Scientist: An arginine on one helix of the target faces acidic side chains on the binder. The target is a winged helix DNA-binding domain-containing protein from Micrococcales: MASTDHAGAPGAGLDPVIHPLPRLRICALLDPVTEEEFGALRDLLGVSDSALSKQLAALSDAEYTGQRRAIRGGRSRVWVRLTPRGRRAFRAHVAALTELAAIHPSGSAQRTNKE

The starting design is a 77-residue minibinder: SEKKMFEFLYRKFEEALEEYRKGEITRKELRRKIGKLLLSWGVILSDGVAQGELSEEQFKEAVRKFEYMYKVYKELQ

Here is the predicted structure of the unmutated complex.
Amino acid sequence: MASTDHAGAPGAGLDPVIHPLPRLRICALLDPVTEEEFGALRDLLGVSDSALSKQLAALSDAEYTGQRRAIRGGRSRVWVRLTPRGRRAFRAHVAALTELAAIHPSGSAQRTNKE
Amino acid sequence: SEKKMFEFLYRKFEEALEEYRKGEITRKELRRKIGKLLLSWGVILSDGVAQGELSEEQFKEAVRKFEYMYKVYKELQ
């Protein structure tokens, strides 16, 4: 894999689709659940409809998320999920972040995860 | 907001414990669900720290809840 860049760059193994904070948060919220309603996800993240739609489009283009529409109580609702590919990519990305934190032993996020 | 995200994740943890207590999921399944929750919690917490978006009280509470969930996770091994 051209992933390859074992040039020693700090970004090795990081997923550029997931790394931006808005998309990292979306993945972190979706991974523990089967799916979540768009409106609930928007409210959890504290963003606008258009901002969430933009981030989900980027994740969907990578095949990391899927959406389905269902009618509940006479209203159309959109449900969002991580795909199996998205779940694997998210976990690989977090593993890569953890490896980078171990290389730079500052006292920040590393310490909160030791417990 | 981080507070809402932590509340969401903790509610899912509580729901998983209840499912286990009712016999709806196995010990192995409960451990797996808590592992996912711990991972996502760690991501949200690390982000909140890096962004300077957590009060001292919020940080202490988030760490305390993480420690509790991790203790339960270890006991299910």
């Amino acid at each position: 894999m051209a992933s390859t860049d074992h040039a020693g760059a700090p970004g090795a193994g990081l997923d550029p689709v997931i790394h931006p904070l808005p998309r990292l948060r979306i993945c972190a919220l979706l991974d523990p659940v089967t799916e979540e309603e768009f409106g609930a996800l928007r409210d959890l993240l504290g963003v606008s409809d258009s901002a969430l739609s933009k981030q989900l489009a980027a994740l969907s283009d990578a095949e990391y998320t899927g959406q389905r529409r269902a009618i509940r109580g006479g209203r159309s609702r959109v449900w969002v999920r991580l795909t199996p590919r998205g779940r694997r990519a998210f976990r690989a990305h977090v593993a890569a972040l953890t490896e980078l934190a171990a290389i730079h032993p500052s006292g920040s996020a590393q310490r909160t995860n030791k417990e | 907001s981080e507070k809402k995200m932590f509340e969401f994740l903790y509610r899912k943890f509580e729901e998983a414990l209840e499912e286990y207590r009712k016999g709806e999921i196995t010990r192995k399944e409960l451990r797996r669900k808590i592992g996912k929750l711990l991972l996502s919690w760690g991501v949200i917490l690390s982000d909140g720290v890096a962004q300077g978006e957590l009060s001292e009280e919020q940080f202490k509470e988030a760490v305390r809840k993480f420690e509790y969930m991790y203790k339960v996770y270890k006991e299910l091994q």

How do they meet?

Colleague: That arginine is the target's R25. The binder's first two helices cover it and a largely nonpolar surface beside it. All the structures and binding changes here are computed predictions, not measurements.

Scientist: Is the M5Y/S40M variant predicted to be the better binder?

Colleague: No, predicted far worse, with no reliable placement on the target. Binder M5 originally lies against target R25 and L29, while binder S40 hydrogen-bonds to the backbone of target A28. Larger side chains may not fit, and methionine cannot donate that bond.

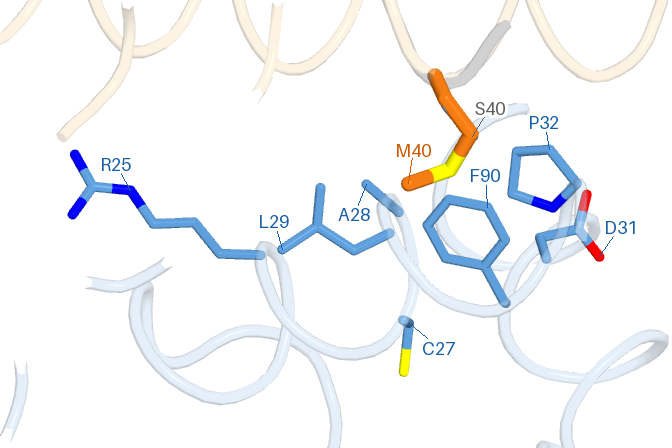
S40M is overlaid on the earlier pose near target A28 and P32, with the old side chain gray, the new orange and target residues blue. Only one of the repeated predictions is pictured each time, with dashes for its possible hydrogen bonds; only those that persist from model to model count as bonds in the text.

Scientist: Might F8Q/L37F/S40D be expected to bind more poorly?

Colleague: Yes, far poorer binding is expected, and the pose is uncertain. Glutamine removes the ring touching target L29 and L44, phenylalanine adds bulk by target P32, and aspartate may bury a charge. Any could contribute.

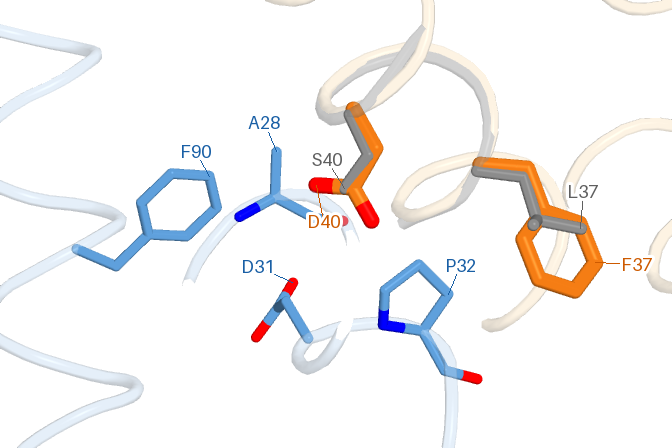
S40D and L37F are overlaid on the earlier pose near target A28, D31 and P32.

Scientist: Is M5K/V43F/E67Y predicted to strengthen or weaken binding?

Colleague: Predicted to weaken it greatly, leaving no dependable pose. Binder V43, on helix 2, nestles among target L24, A28, F90 and V94. Phenylalanine may overfill that space, while lysine at 5 could repel target R25.

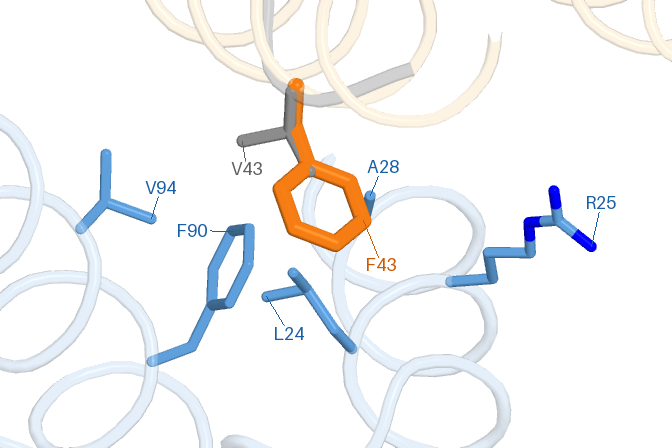
V43F is overlaid on the earlier pose among target L24, A28, F90 and V94.

Scientist: Is F8Y/F59Y a favourable change?

Colleague: Yes, predicted favourable, and it becomes the working design. Binder Y8, on helix 1, keeps the ring against target L29 and L44 and adds a hydrogen bond to target E36. That hydroxyl plausibly helps, since position 59 has no steady target contact, but neither substitution appears alone.

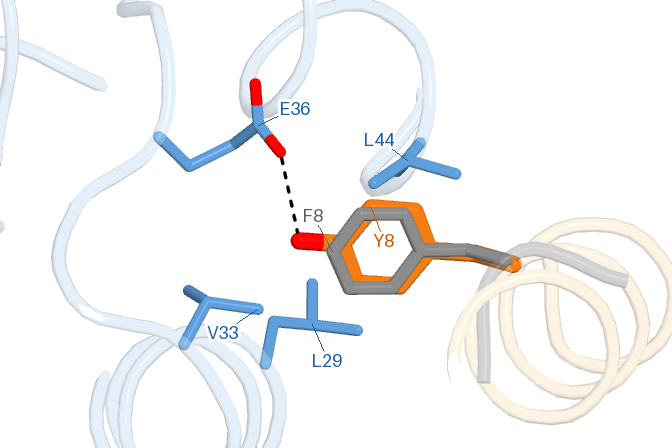
F8Y is shown with target L29, V33, E36 and L44.

Scientist: Does S1D/I44K/R64D disrupt association with the target?

Colleague: Yes, modelled association is severely disrupted, with no trustworthy pose. Binder I44 rests against target R25 and A28, so lysine may bring like charges together. Binder S1 bonds to target L44 through backbone atoms, which aspartate also has, and position 64 makes no lasting contact.

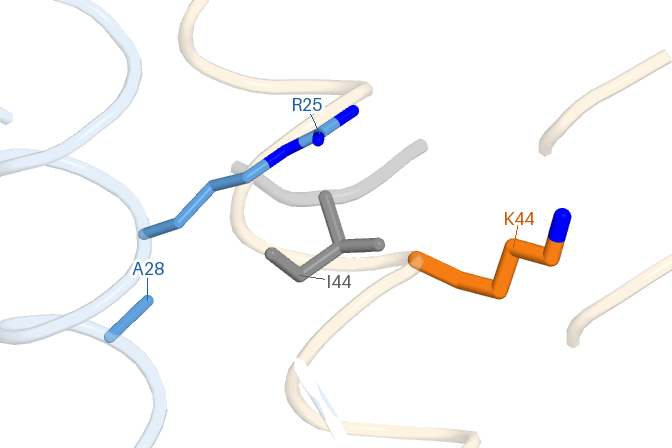
I44K is shown with target R25 and A28.

Scientist: Is Y8R/E67W/Y70V predicted to improve on the working design?

Colleague: No, a large predicted step backward, without a clear pose. Arginine gives up the ring covering target L29. Binder positions 67 and 70, on helix 3, lack steady target contacts but might affect folding.

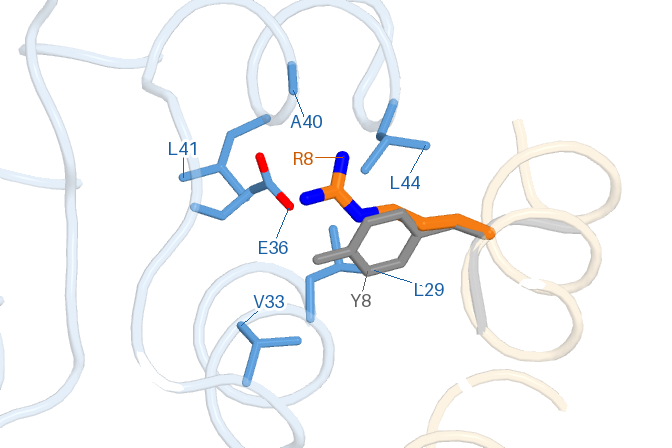
Y8R is overlaid on the earlier pose near target L29, E36 and L44.

Scientist: Is S46N/D47T/Y73W predicted to be the better binder?

Colleague: Yes, predicted better, and all three substitutions join the working design. Binder T47, on helix 2, touches target L21 as aspartate does and hydrogen-bonds to target R25. Its methyl and hydroxyl may suit that mixed surface. Binder Y8 also gains a bond to the backbone of target L29. Positions 46 and 73 make no steady contact, though indirect contributions remain possible.

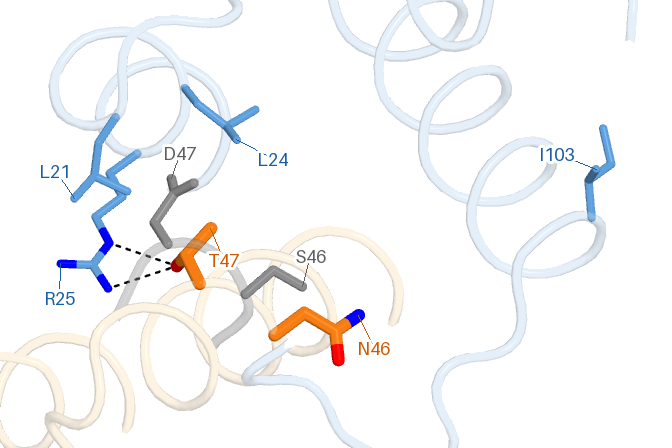
D47T and S46N are shown with target L21, L24 and R25.

Scientist: Might E2A/L37V/Y70F be expected to bind more poorly?

Colleague: Yes, poorer binding is expected. Alanine removes binder E2's salt bridge to target R25, and the shorter valine at 37 hardly reaches target P32. Either loss could matter.

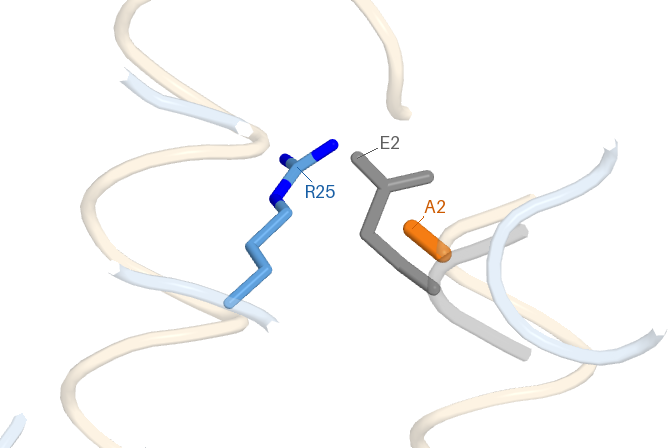
E2A is shown with target R25.

Scientist: Is Y8R/L39Y/G48A predicted to strengthen or weaken binding?

Colleague: Predicted to weaken it greatly. Binder R8 forms a salt bridge with target E36, and binder Y39 bonds to the backbone of target R91, while position 48 still only grazes target R25. However, position 8 loses both its packing and its hydrogen bond with target L29, which may outweigh the gains.

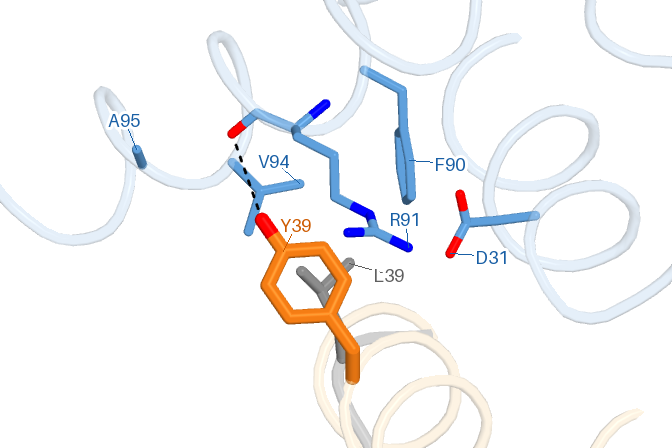
L39Y is shown with target F90, R91 and V94.

Scientist: Is L9K/K36Y/V43N a favourable change?

Colleague: No, predicted highly unfavourable, with no convincing pose. Replacing binder K36 removes a positive charge near target R87 and R91, which sounds helpful. But asparagine at 43 puts a polar amide in a nonpolar patch, and lysine at 9 adds charge near target A28 and P32. Burying either is probably costly.

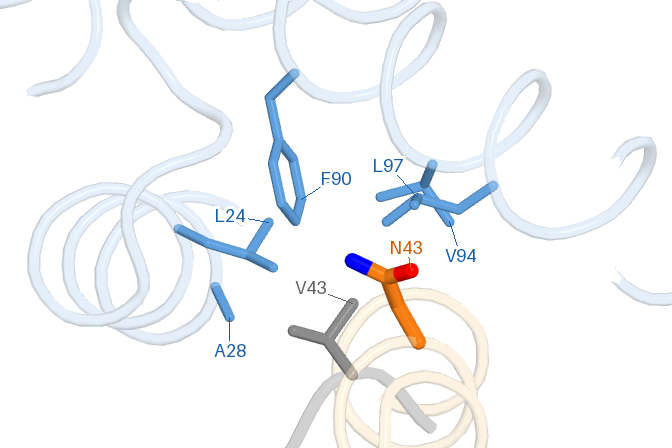
V43N is overlaid on the earlier pose among target L24, A28, F90 and V94.

Scientist: Does L37Y/T47D disrupt association?

Colleague: Yes, predicted association suffers badly, even though binder D47 forms a salt bridge with target R25. Tyrosine at 37 still meets target P32, but binder S40 loses touch with that proline, and binder Y8 loses its bond to target L29. The larger ring may be shifting the interface.

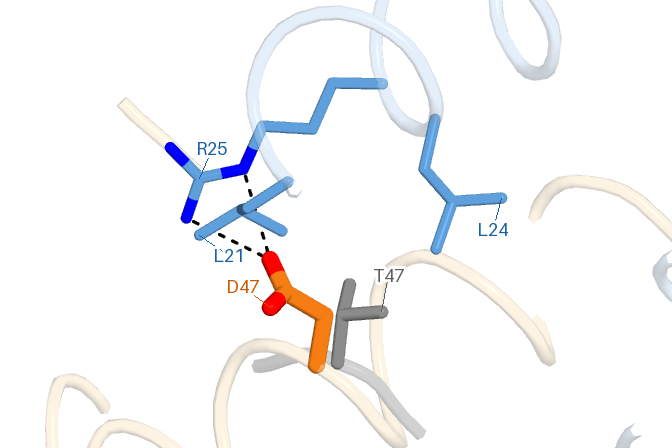
T47D is shown with target L21, L24 and R25.

Scientist: Is E2M/R27K/R32E predicted to improve on the working design?

Colleague: No, predicted roughly equal, so it is not kept. Position 2 loses its salt bridge to target R25, binder I44 regains contact with target A28, and positions 27 and 32 make no steady contact. That bridge appears dispensable here.

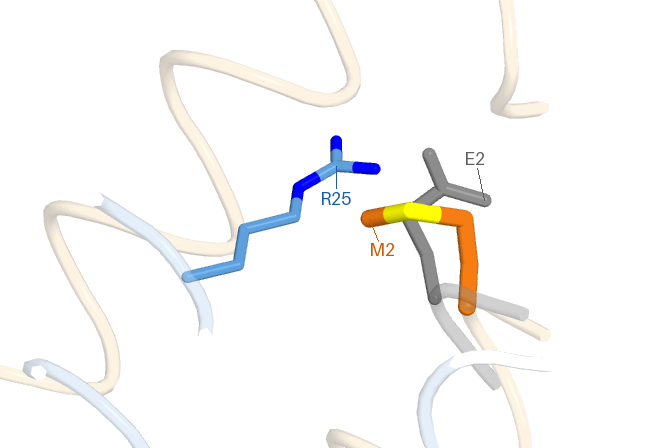
E2M is shown with target R25.

Scientist: Is E2K/Y8W/L37Y predicted to be the better binder?

Colleague: No, predicted far worse. Tryptophan reaches target P32 and V33 but loses tyrosine's hydrogen bonds to target L29 and E36. Lysine forfeits the salt bridge to target R25, and position 37 again carries a bulky ring. Wider nonpolar contact apparently cannot compensate.

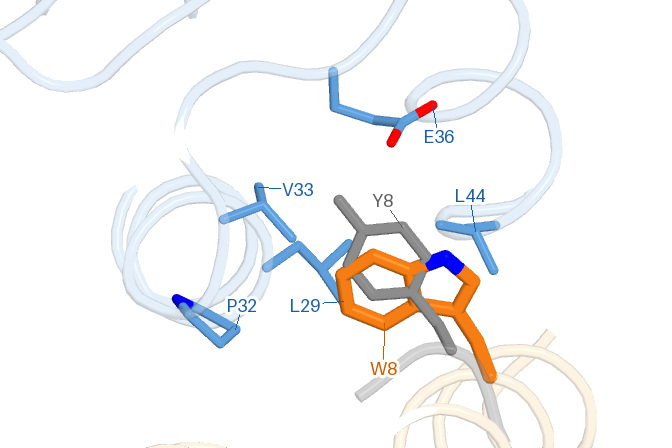
Y8W is shown with target L29, P32, V33, E36 and L44.

Scientist: Might E2L/A50F be expected to bind more poorly?

Colleague: No, similar binding is expected, and the working design stays. Leucine only brushes target R25, and position 50 has no steady contact. Again, a sizeable neutral side chain seems acceptable at position 2.

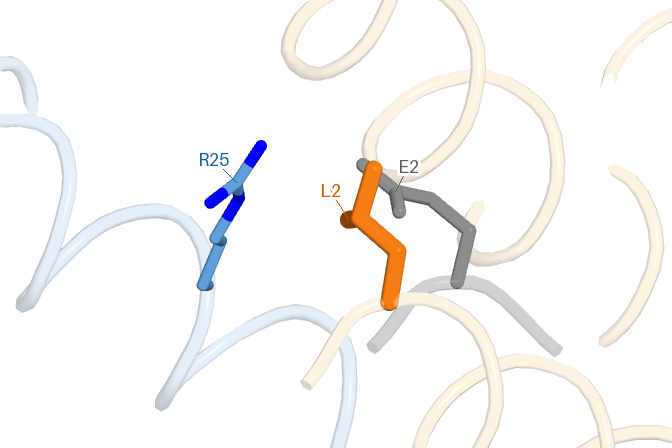
E2L is shown with target R25.

Scientist: Is E2R/K4L predicted to strengthen or weaken binding?

Colleague: Predicted to weaken it. Arginine replaces an attraction to target R25 with a nearby like charge. Repulsion is the likelier cause, since binder position 4 only skims target D43 and L44 before and after.

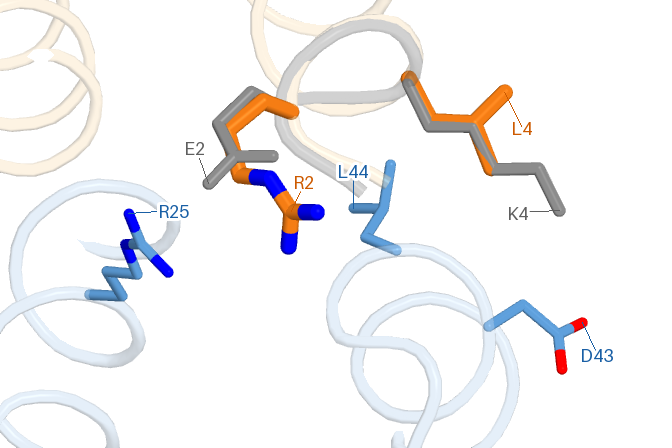
E2R and K4L are shown with target R25, D43 and L44.

Scientist: Is K4V/Y8M a favourable change?

Colleague: No, predicted strongly unfavourable, with no reliable pose. Methionine is nonpolar but has neither the ring nor the hydroxyl that binder Y8 presents to target L29 and E36. That probably matters more than the substitution at peripheral position 4.

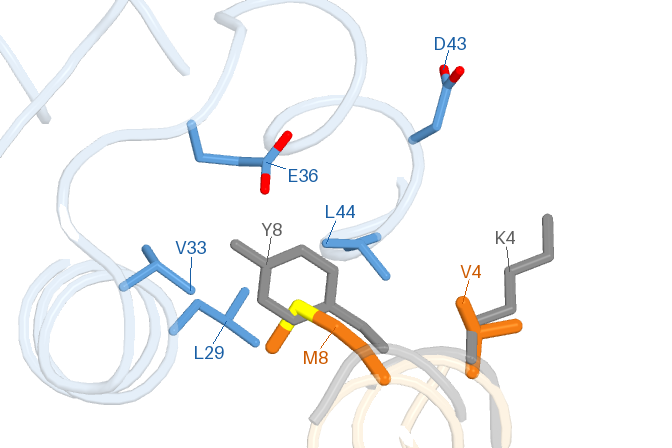
Y8M and K4V are shown with target L29, E36, D43 and L44.

Scientist: Which design is best overall?

Colleague: The one carrying F8Y/S46N/D47T/F59Y/Y73W, predicted to bind far better than the start, with a confidently modelled interface: SEKKMFEYLYRKFEEALEEYRKGEITRKELRRKIGKLLLSWGVILNTGVAQGELSEEQYKEAVRKFEYMYKVWKELQ

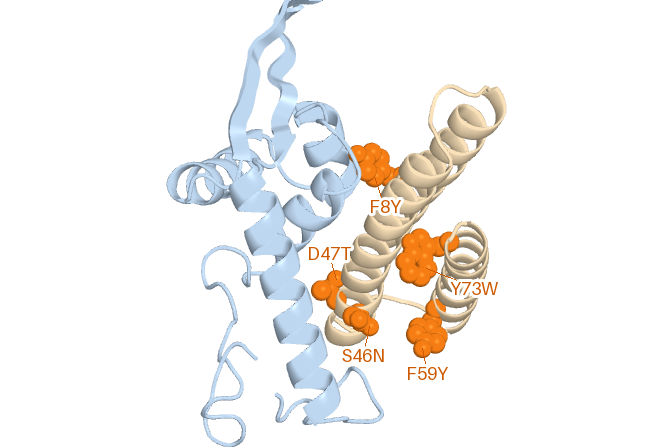
The final complex shows the target in pale blue and the binder in pale orange, with side chains that differ from the start as orange spheres.

Scientist: What does this target want from a binder?

Colleague: Substitutions come in groups, so individual preferences are inferences. On binder helix 1, the predictions favour tyrosine at 8, covering target L29 and L44 while hydrogen-bonding to E36 and the L29 backbone, with methionine nearby at 5.

On helix 2, they favour compact side chains: serine at 40 for the backbone of target A28, valine at 43 for the nonpolar patch around target F90, and threonine at 47 for target L21 and R25. Leucines at 37 and 39 and isoleucine at 44 complete the packing. Target R25 also pairs with binder E2 and E53, though methionine or leucine seems tolerable at 2.

The predictions argue against positive charge near target R25, replacing the binder's Y8, aromatic bulk at 37 or 43, a polar side chain at 43, and a larger or charged one at 40. They also suggest that a new salt bridge is no sure gain when nearby packing and hydrogen bonds are lost.